# A minibinder against a putative gamma-glutamylcyclotransferase

The binder covered a largely helical surface of a putative gamma-glutamylcyclotransferase from Verrucomicrobiales, where aromatic and aliphatic side chains were bordered by charged loops and a short stretch of strand. All structures and outcomes described here were computed, and none was measured in an assay.

Target sequence: MHHSDQLFTYGTLTFNEVMFHLIGRQVFSEKAIVRGYSSFILKGKNFPGLRINKTNSLTKGVLYTGLKDSDWEILDQFEDSFYQREVLSIKLEDGSTREAFTYVIRSENYSILSQHEWNSDYFEEKFLDSYLNMILGFNKN

Starting binder sequence: MKLSKKQIEETERVIRELLKESGQTDKEIDELLENLSDKQMALFYQIIELGPEFDQLIAFFARQIIKELKAAQ

Modelled complex:
Amino acid sequence: MHHSDQLFTYGTLTFNEVMFHLIGRQVFSEKAIVRGYSSFILKGKNFPGLRINKTNSLTKGVLYTGLKDSDWEILDQFEDSFYQREVLSIKLEDGSTREAFTYVIRSENYSILSQHEWNSDYFEEKFLDSYLNMILGFNKN
Amino acid sequence: MKLSKKQIEETERVIRELLKESGQTDKEIDELLENLSDKQMALFYQIIELGPEFDQLIAFFARQIIKELKAAQ
């Protein structure tokens, strides 16, 4: 399976509306998980980083398919230098497996992660609308 | 929205802190801050006042402007 057009997300990009406003179009998405990785909030921040953890660890997210080369430039700028793109094995709801790029915390930066796991439902409830409004305000001007 | 001198200073301080954490040089940050429009400065202030949940956006917008400044050279 070709992975060059696929991205697994686990933080703010799991929200299709955020992705849409960053790259300027709708991209096919589906629920997915990665095993063996955990998503922790960065110390003093409220956005997550993914790192390898115990084999029974599980992180829920969204798999995007059909990304173009130009999209990766935007995504690399959105994800800071703390991260690097890696190819991970991603499991879909139907049990099938895909290989996809994922932004993971560089091993030399693990110390910036807290022990608090990312909570997407809390972010959606409290912050998502304001987050989208700020992106729209910046892009419009 | 017109920012006070104190609001501008706070905004610049936060932008510098976030960009240094992500590895930007003082020279890059100085050039950014010297070239922000009043509208951009006000937008950054507004995002900062919403809270740390939005720090990723501040860093992203700042890096976009730095890239634009470098491309103009």
């Amino acid at each position: 399976m070709h992975h060059s057009d696929q991205l697994f997300t686990y933080g703010t990009l799991t929200f299709n509306e955020v992705m849409f406003h960053l790259i300027g179009r709708q991209v096919f998405s589906e629920k997915a998980i990665v095993r063996g990785y955990s998503s922790f909030i960065l110390k003093g921040k409220n956005f997550p980083g993914l790192r390898i953890n115990k084999t029974n660890s599980l992180t829920k997210g969204v798999l995007y398919t059909g990304l173009k080369d130009s999209d990766w430039e935007i995504l690399d700028q959105f994800e800071d230098s703390f991260y690097q793109r890696e190819v991970l094995s991603i499991k879909l709801e139907d049990g099938s497996t895909r290989e996809a790029f994922t932004y993971v915390i560089r091993s030399e930066n693990y110390s910036i992660l807290s022990q608090h796991e990312w909570n997407s439902d809390y972010f959606e409830e409290k912050f998502l609308d304001s987050y989208l409004n700020m992106i729209l305000g910046f892009n419009k001007n | 929205m017109k920012l006070s001198k104190k609001q501008i200073e706070e905004t610049e301080r936060v932008i510098r802190e976030l960009l240094k954490e992500s590895g930007q040089t003082d020279k890059e940050i100085d050039e950014l801050l010297e070239n922000l429009s009043d509208k951009q400065m006000a937008l950054f202030y507004q995002i900062i006042e919403l809270g740390p949940e939005f720090d990723q956006l501040i860093a992203f917008f700042a890096r976009q402007i730095i890239k634009e400044l470098k491309a103009a050279q």

The starting design, a helical protein of 73 residues, made most of its contacts through helix 4, with support from helices 1 and 3. It served as the first lead, and each variant was made from the current lead and compared with it.

1. The first variant had asparagine in place of Glu53, a helix 4 residue that rested against the target's Asn46 and Phe127. Predicted binding after this edit was essentially unchanged, and the starting design remained the lead. Asparagine kept both partners, which suggested that the negative charge contributed little here.

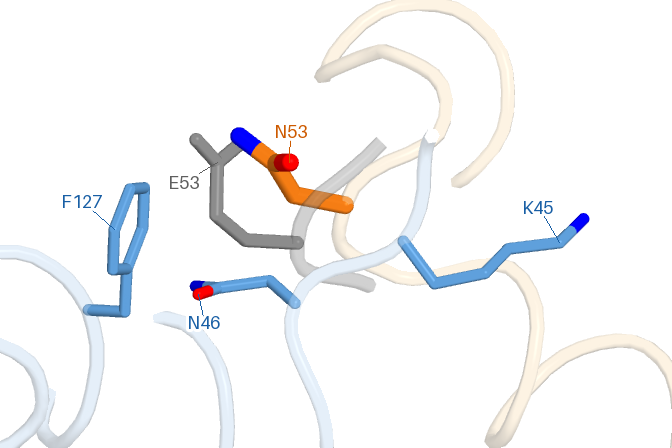
Asparagine in place of Glu53 near the target's Lys45, Asn46 and Phe127, with the old side chain gray, the new one orange and target residues blue. These views use one predicted model apiece and draw its polar contacts as dashes; a bond that most other predictions lack is treated as absent in the text.

2. Two helix 4 edits came together: leucine in place of Phe54, which lay against the target's Phe127, Ser130 and Tyr131, and valine in place of Leu57, which touched the target's Tyr131 and Ile135. With these in place, the binder was predicted to underperform the current lead by a wide margin, and both were dropped. No reliable bound arrangement emerged. Smaller side chains probably left this hydrophobic patch underfilled, although their separate effects could not be distinguished.

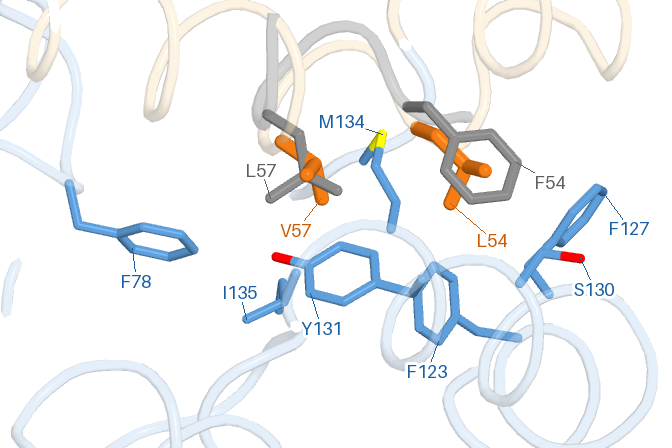
Leucine in place of Phe54 and valine in place of Leu57, near the target's Phe127, Ser130, Tyr131 and Ile135.

3. This variant had leucine in place of Lys39, which grazed the target's Asn141 from helix 3, and glycine in place of Ala59, a helix 4 residue with no lasting target contact. The predicted affinity about equaled that of the current lead, and neither edit was kept. Leucine settled against the target's Asn141, while glycine made no steady contact. Both positions appeared peripheral to recognition.

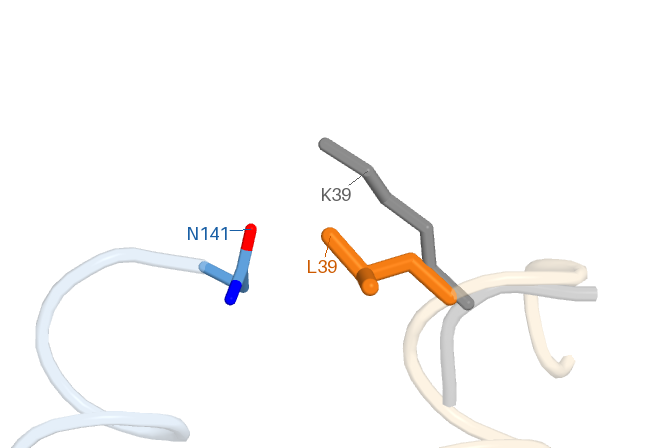
Leucine in place of Lys39, beside the target's Asn141.

4. Glutamate was put in place of Phe61, whose ring in helix 4 contacted the target's Met134, Ile135 and Phe138. In the computations, this edit weakened binding, and it was discarded. Of those partners, glutamate retained only Phe138, and hydrogen bonds from the binder's Ser22 to the target's Ser81 and from its Gln56 to the target's Tyr131 disappeared. A carboxylate, costly to strip of water, was probably ill suited to this nonpolar surface.

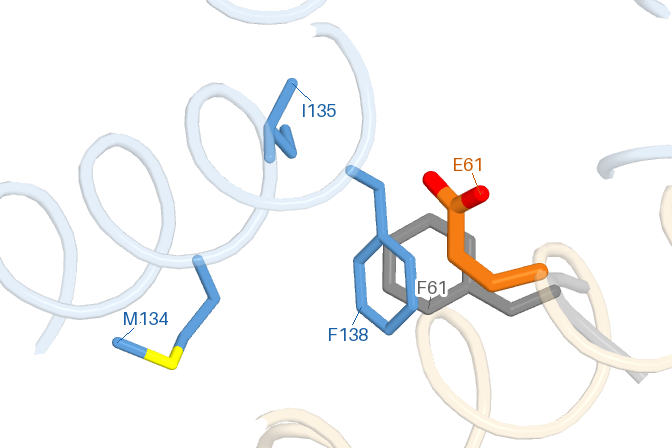
Glutamate in place of Phe61, near the target's Met134, Ile135 and Phe138.

5. Histidine in place of Phe54 was combined with isoleucine in place of Leu57, altering the pair that covered the target's Phe127, Ser130, Tyr131 and Ile135. Modelled binding after these edits was greatly reduced, and the lead stood. The binder could not be placed on the target with any certainty. Histidine offers a smaller, more polar ring and isoleucine branches close to the backbone, so either might have spoiled the fit.

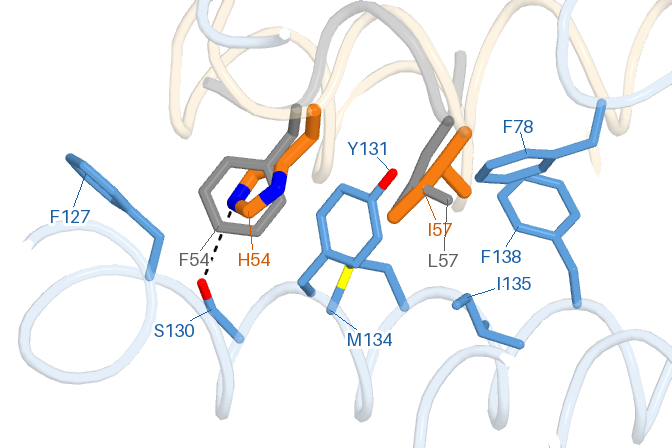
Histidine in place of Phe54 and isoleucine in place of Leu57, near the target's Phe127, Tyr131, Met134 and Ile135.

6. The next edit was methionine in place of Arg63. From helix 4, the arginine formed a salt bridge with the target's Asp80 and hydrogen bonds to the backbone of its Gln77 and Phe78. With methionine, the binder was predicted to underperform the current lead, so arginine stayed. The new side chain merely leaned on the target's Gln77. Lacking both charge and hydrogen-bond donors, it presumably left the carboxylate and backbone oxygens without a partner.

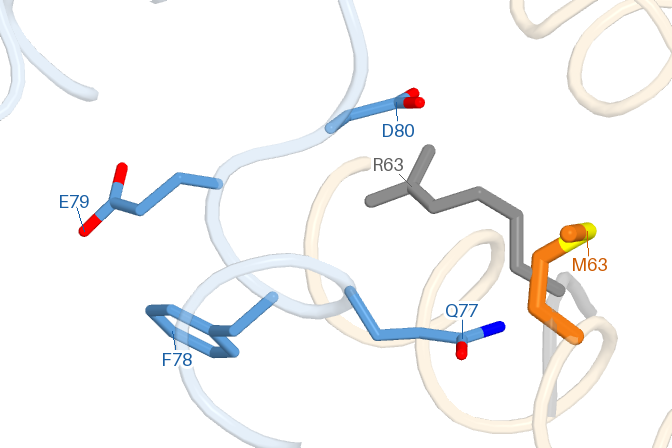
Methionine in place of Arg63, near the target's Gln77, Phe78 and Asp80.

7. Tyrosine was tried in place of Gln56, a helix 4 residue that hydrogen-bonded to the target's Thr12 and Tyr131 and nestled against its Phe47 and Phe78. The predicted affinity trailed that of the current lead, and the edit was set aside. Tyrosine bonded to the target's Asn46 and Tyr131 and still touched Phe47, but lost Thr12 and Phe78. The salt bridge between the binder's Glu21 and the target's Lys45 also broke, suggesting that the bulky ring shifted the binder.

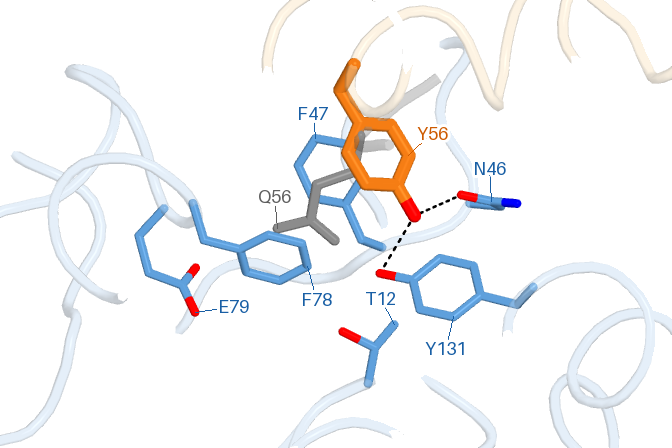
Tyrosine in place of Gln56, among the target's Thr12, Asn46, Phe47, Phe78 and Tyr131.

8. Valine in place of Phe54 was the sole edit here, removing the ring that met the target's Phe127, Ser130 and Tyr131. It was predicted to weaken binding severely and was rejected. Again no dependable complex was obtained. A change at position 54 was thus sufficient by itself, and the failure of leucine, histidine and valine variants alike suggested a need for a large nonpolar ring.

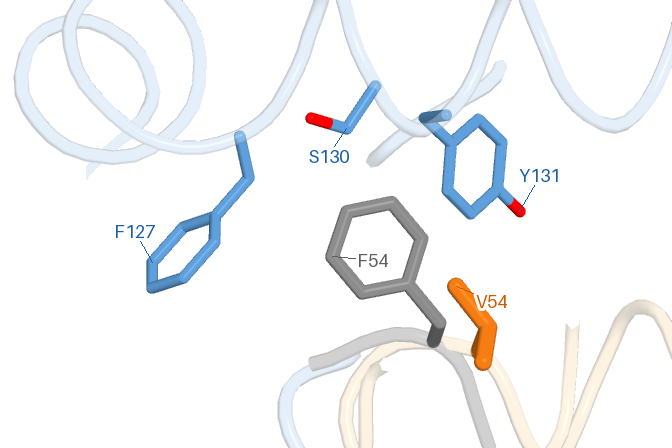
Valine in place of Phe54, facing the target's Phe127, Ser130 and Tyr131.

9. This variant had lysine in place of Asp55, which formed a salt bridge from helix 4 to the target's Lys45, and lysine in place of Arg63, the partner of the target's Asp80 and nearby backbone. Predicted binding after these edits was greatly improved, and the variant became the current lead. The binder's Lys55 hydrogen-bonded to the backbone of the target's Gly44 and lay along Lys45, while its Lys63 kept the links to the target's Asp80 and Gln77 backbone. The binder's Pro52 gained contact with the target's Lys45 and Asn46, although hydrogen bonds to the target's Ser81 and Tyr131 were lost. Closer seating against the target's loop at Gly44 may have outweighed the missing salt bridge, but neither edit was tested alone.

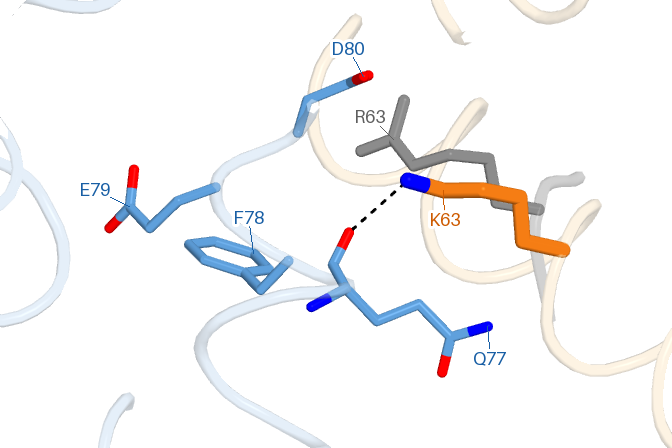
Lysine in place of Arg63, near the target's Gln77, Phe78 and Asp80.

10. Aspartate was put in place of Glu31, a helix 2 residue without steady target contact. With this edit, the binder was predicted to match the current lead, which was retained with both its new lysines. Aspartate likewise stayed clear of the target, as expected of a conservative change away from the interface.

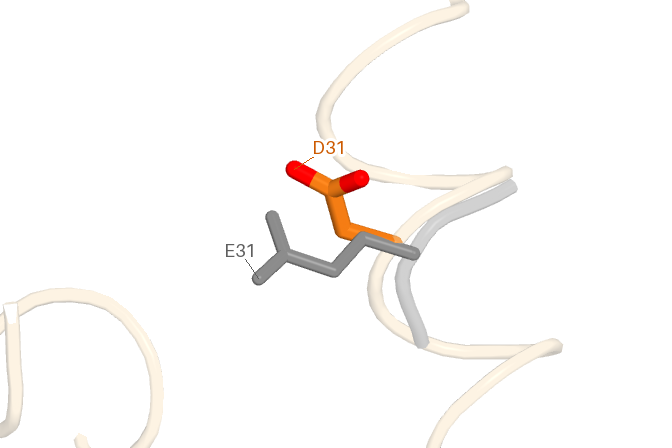
Aspartate in place of Glu31, with no target residue close enough to be drawn.

11. Histidine went in place of Phe61, which in the current lead touched the target's Ile135 and Phe138. The modelled affinity roughly equaled that of the lead, and phenylalanine was kept. Histidine still met the target's Phe138 and, though it lost Ile135, formed a hydrogen bond to the backbone of Met134. That bond may have offset the reduced nonpolar contact.

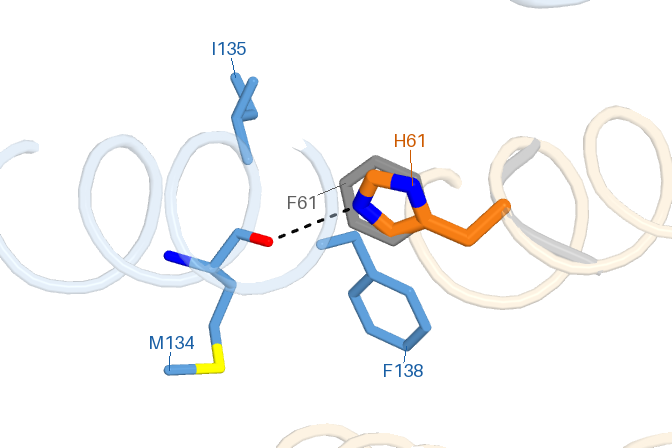
Histidine in place of Phe61, near the target's Met134, Ile135 and Phe138.

12. Arginine was then put in place of Phe61, the same neighbor of the target's Ile135 and Phe138. The computations indicated little change in binding, and the lead stood. Arginine lay against the target's Phe138 and hydrogen-bonded to the backbone of Asn141, while the binder's Leu57 also reached Phe138. Histidine and arginine can both stack on a ring and donate hydrogen bonds, which may explain why they fared better than glutamate, although glutamate was tested on an earlier lead.

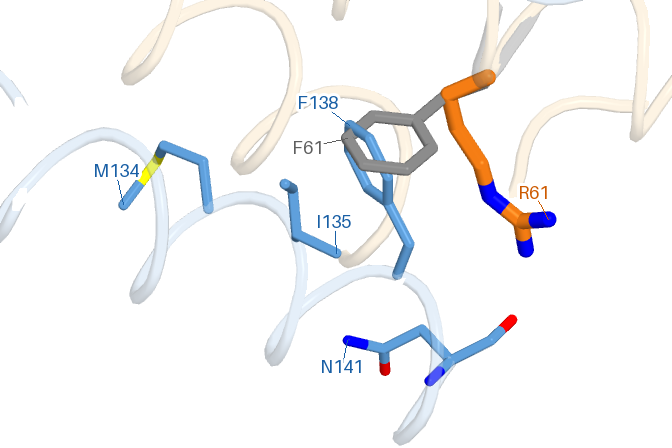
Arginine in place of Phe61, near the target's Ile135, Phe138 and Asn141.

13. This variant had methionine in place of Ile47, a helix 3 residue resting on the target's Met134. Predicted binding after the edit was improved, and methionine joined the two lysines in a new lead. It reached the target's Phe138 as well as Met134, and the binder's Leu43 and Phe54 both gained contact with Met134. The longer, flexible side chain probably allowed this hydrophobic cluster to close more snugly.

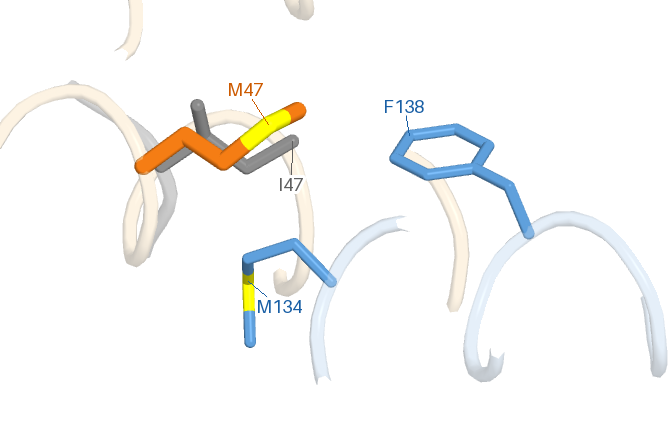
Methionine in place of Ile47, beside the target's Met134 and Phe138.

14. Asparagine was tried in place of Gln64, which only brushed the target's Gln77 from helix 4. With asparagine, the binder was expected to match the current lead, and the edit was not adopted. The shorter amide formed a hydrogen bond to the target's Gln77. Such a bond at the rim may do little more than replace one to water.

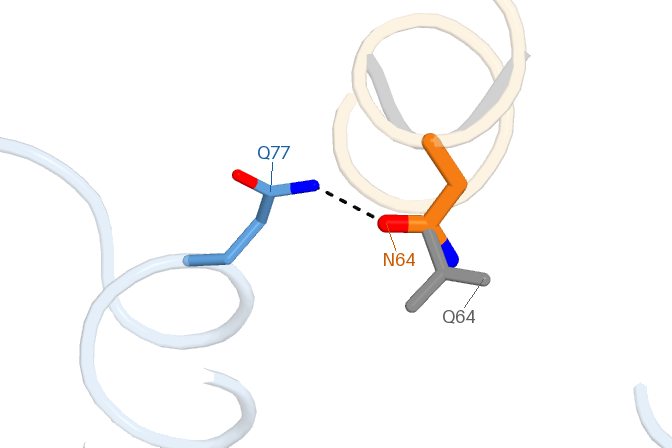
Asparagine in place of Gln64, beside the target's Gln77.

15. Phenylalanine was put in place of Gln56, which in the current lead touched the target's Phe47 and Phe78 and hydrogen-bonded to its Glu79 and the Phe78 backbone. The predicted affinity trailed that of the lead, so glutamine stayed. The ring contacted the target's Phe47, Phe78, Glu79 and Tyr83 but could not supply those hydrogen bonds, and a backbone bond between the binder's Glu53 and the target's Lys45 was lost. Together with the tyrosine variant, this suggested that a slender polar side chain fitted better than a ring.

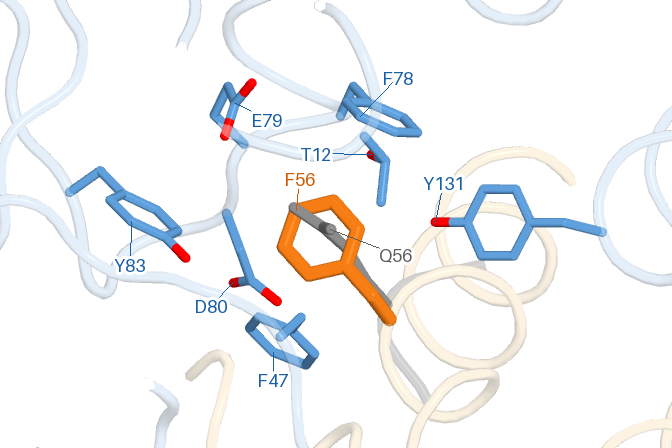
Phenylalanine in place of Gln56, among the target's Phe47, Phe78, Glu79 and Tyr83.

16. Methionine went in place of Glu53, which now hydrogen-bonded to the target's Asn46, touched its Phe127 and paired backbone to backbone with its Lys45. This edit was predicted to leave binding about the same and was not carried forward. Methionine preserved the backbone bond and contacted the target's Asn46, Phe47, Trp118, Phe123 and Phe127. Broader packing may have balanced the lost side-chain hydrogen bond; as with asparagine, the position seemed tolerant.

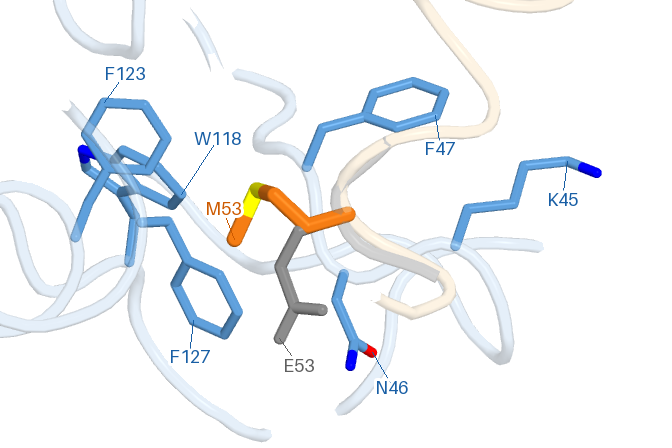
Methionine in place of Glu53, near the target's Asn46, Phe47, Trp118, Phe123 and Phe127.

17. This variant combined tyrosine in place of Ser22, which hydrogen-bonded from helix 1 to the target's Asp80, with serine in place of Gln64, at the fringe of the target's Gln77. Modelled binding after these edits was essentially unchanged, and neither was kept. Tyrosine lay against the target's Asp80 and Phe82, and serine bonded to its Gln77, but the binder's Glu53 lost its backbone bond to the target's Lys45. The gains and losses may have canceled.

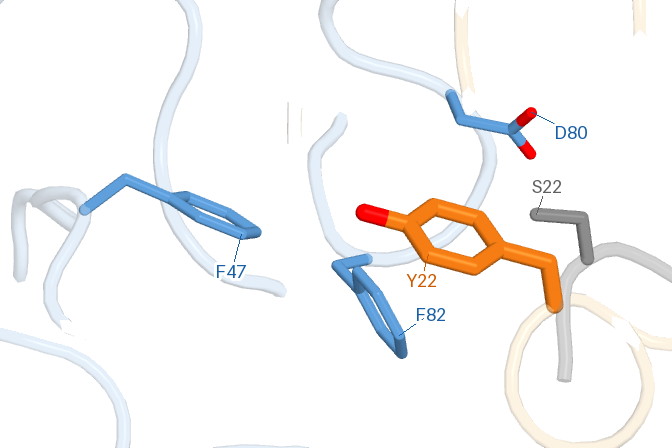
Tyrosine in place of Ser22, near the target's Phe47, Asp80 and Phe82.

The best design overall was variant 13, with methionine in place of Ile47 and lysine in place of both Asp55 and Arg63. It was predicted to bind far better than the starting design, and its interface was modelled with confidence.

Final binder sequence: MKLSKKQIEETERVIRELLKESGQTDKEIDELLENLSDKQMALFYQMIELGPEFKQLIAFFAKQIIKELKAAQ

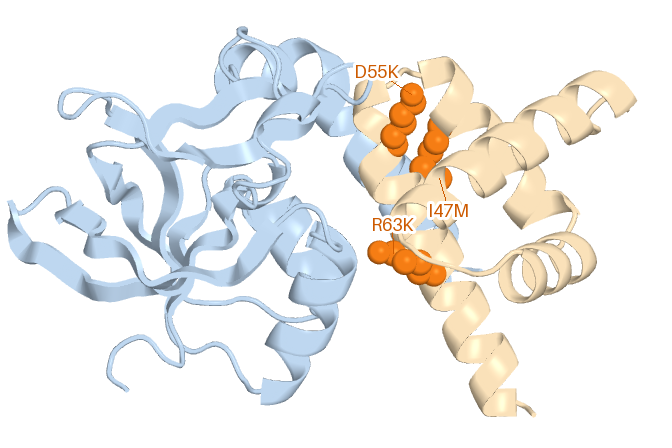
The final complex, with the target pale blue, the binder pale orange and the side chains that differ from the start as orange spheres.

The predictions favored a binder that filled the hydrophobic patch formed by the target's Phe127, Tyr131, Met134, Ile135 and Phe138. The binder's Phe54 appeared to be the anchor, with Leu57 beside it, although position 57 was never varied alone. Methionine was preferred to isoleucine at binder position 47. The binder's Phe60, untested, covered the target's Leu22, Ile74, Gln77 and Phe78.

Around that patch, the predictions favored glutamine at binder position 56 and a positive hydrogen-bond donor at 63, facing the target's Asp80. Lysine at 63 was favored as a pair with lysine at 55, which reached the backbone of the target's Gly44. Binder position 61 accepted phenylalanine, histidine or arginine, while the edits tried at 22, 31, 39, 53, 59 and 64 made little predicted difference. The predictions argued against a smaller or more polar side chain at binder position 54, an aromatic ring at 56, a negative charge at 61 and an uncharged, nonpolar residue at 63.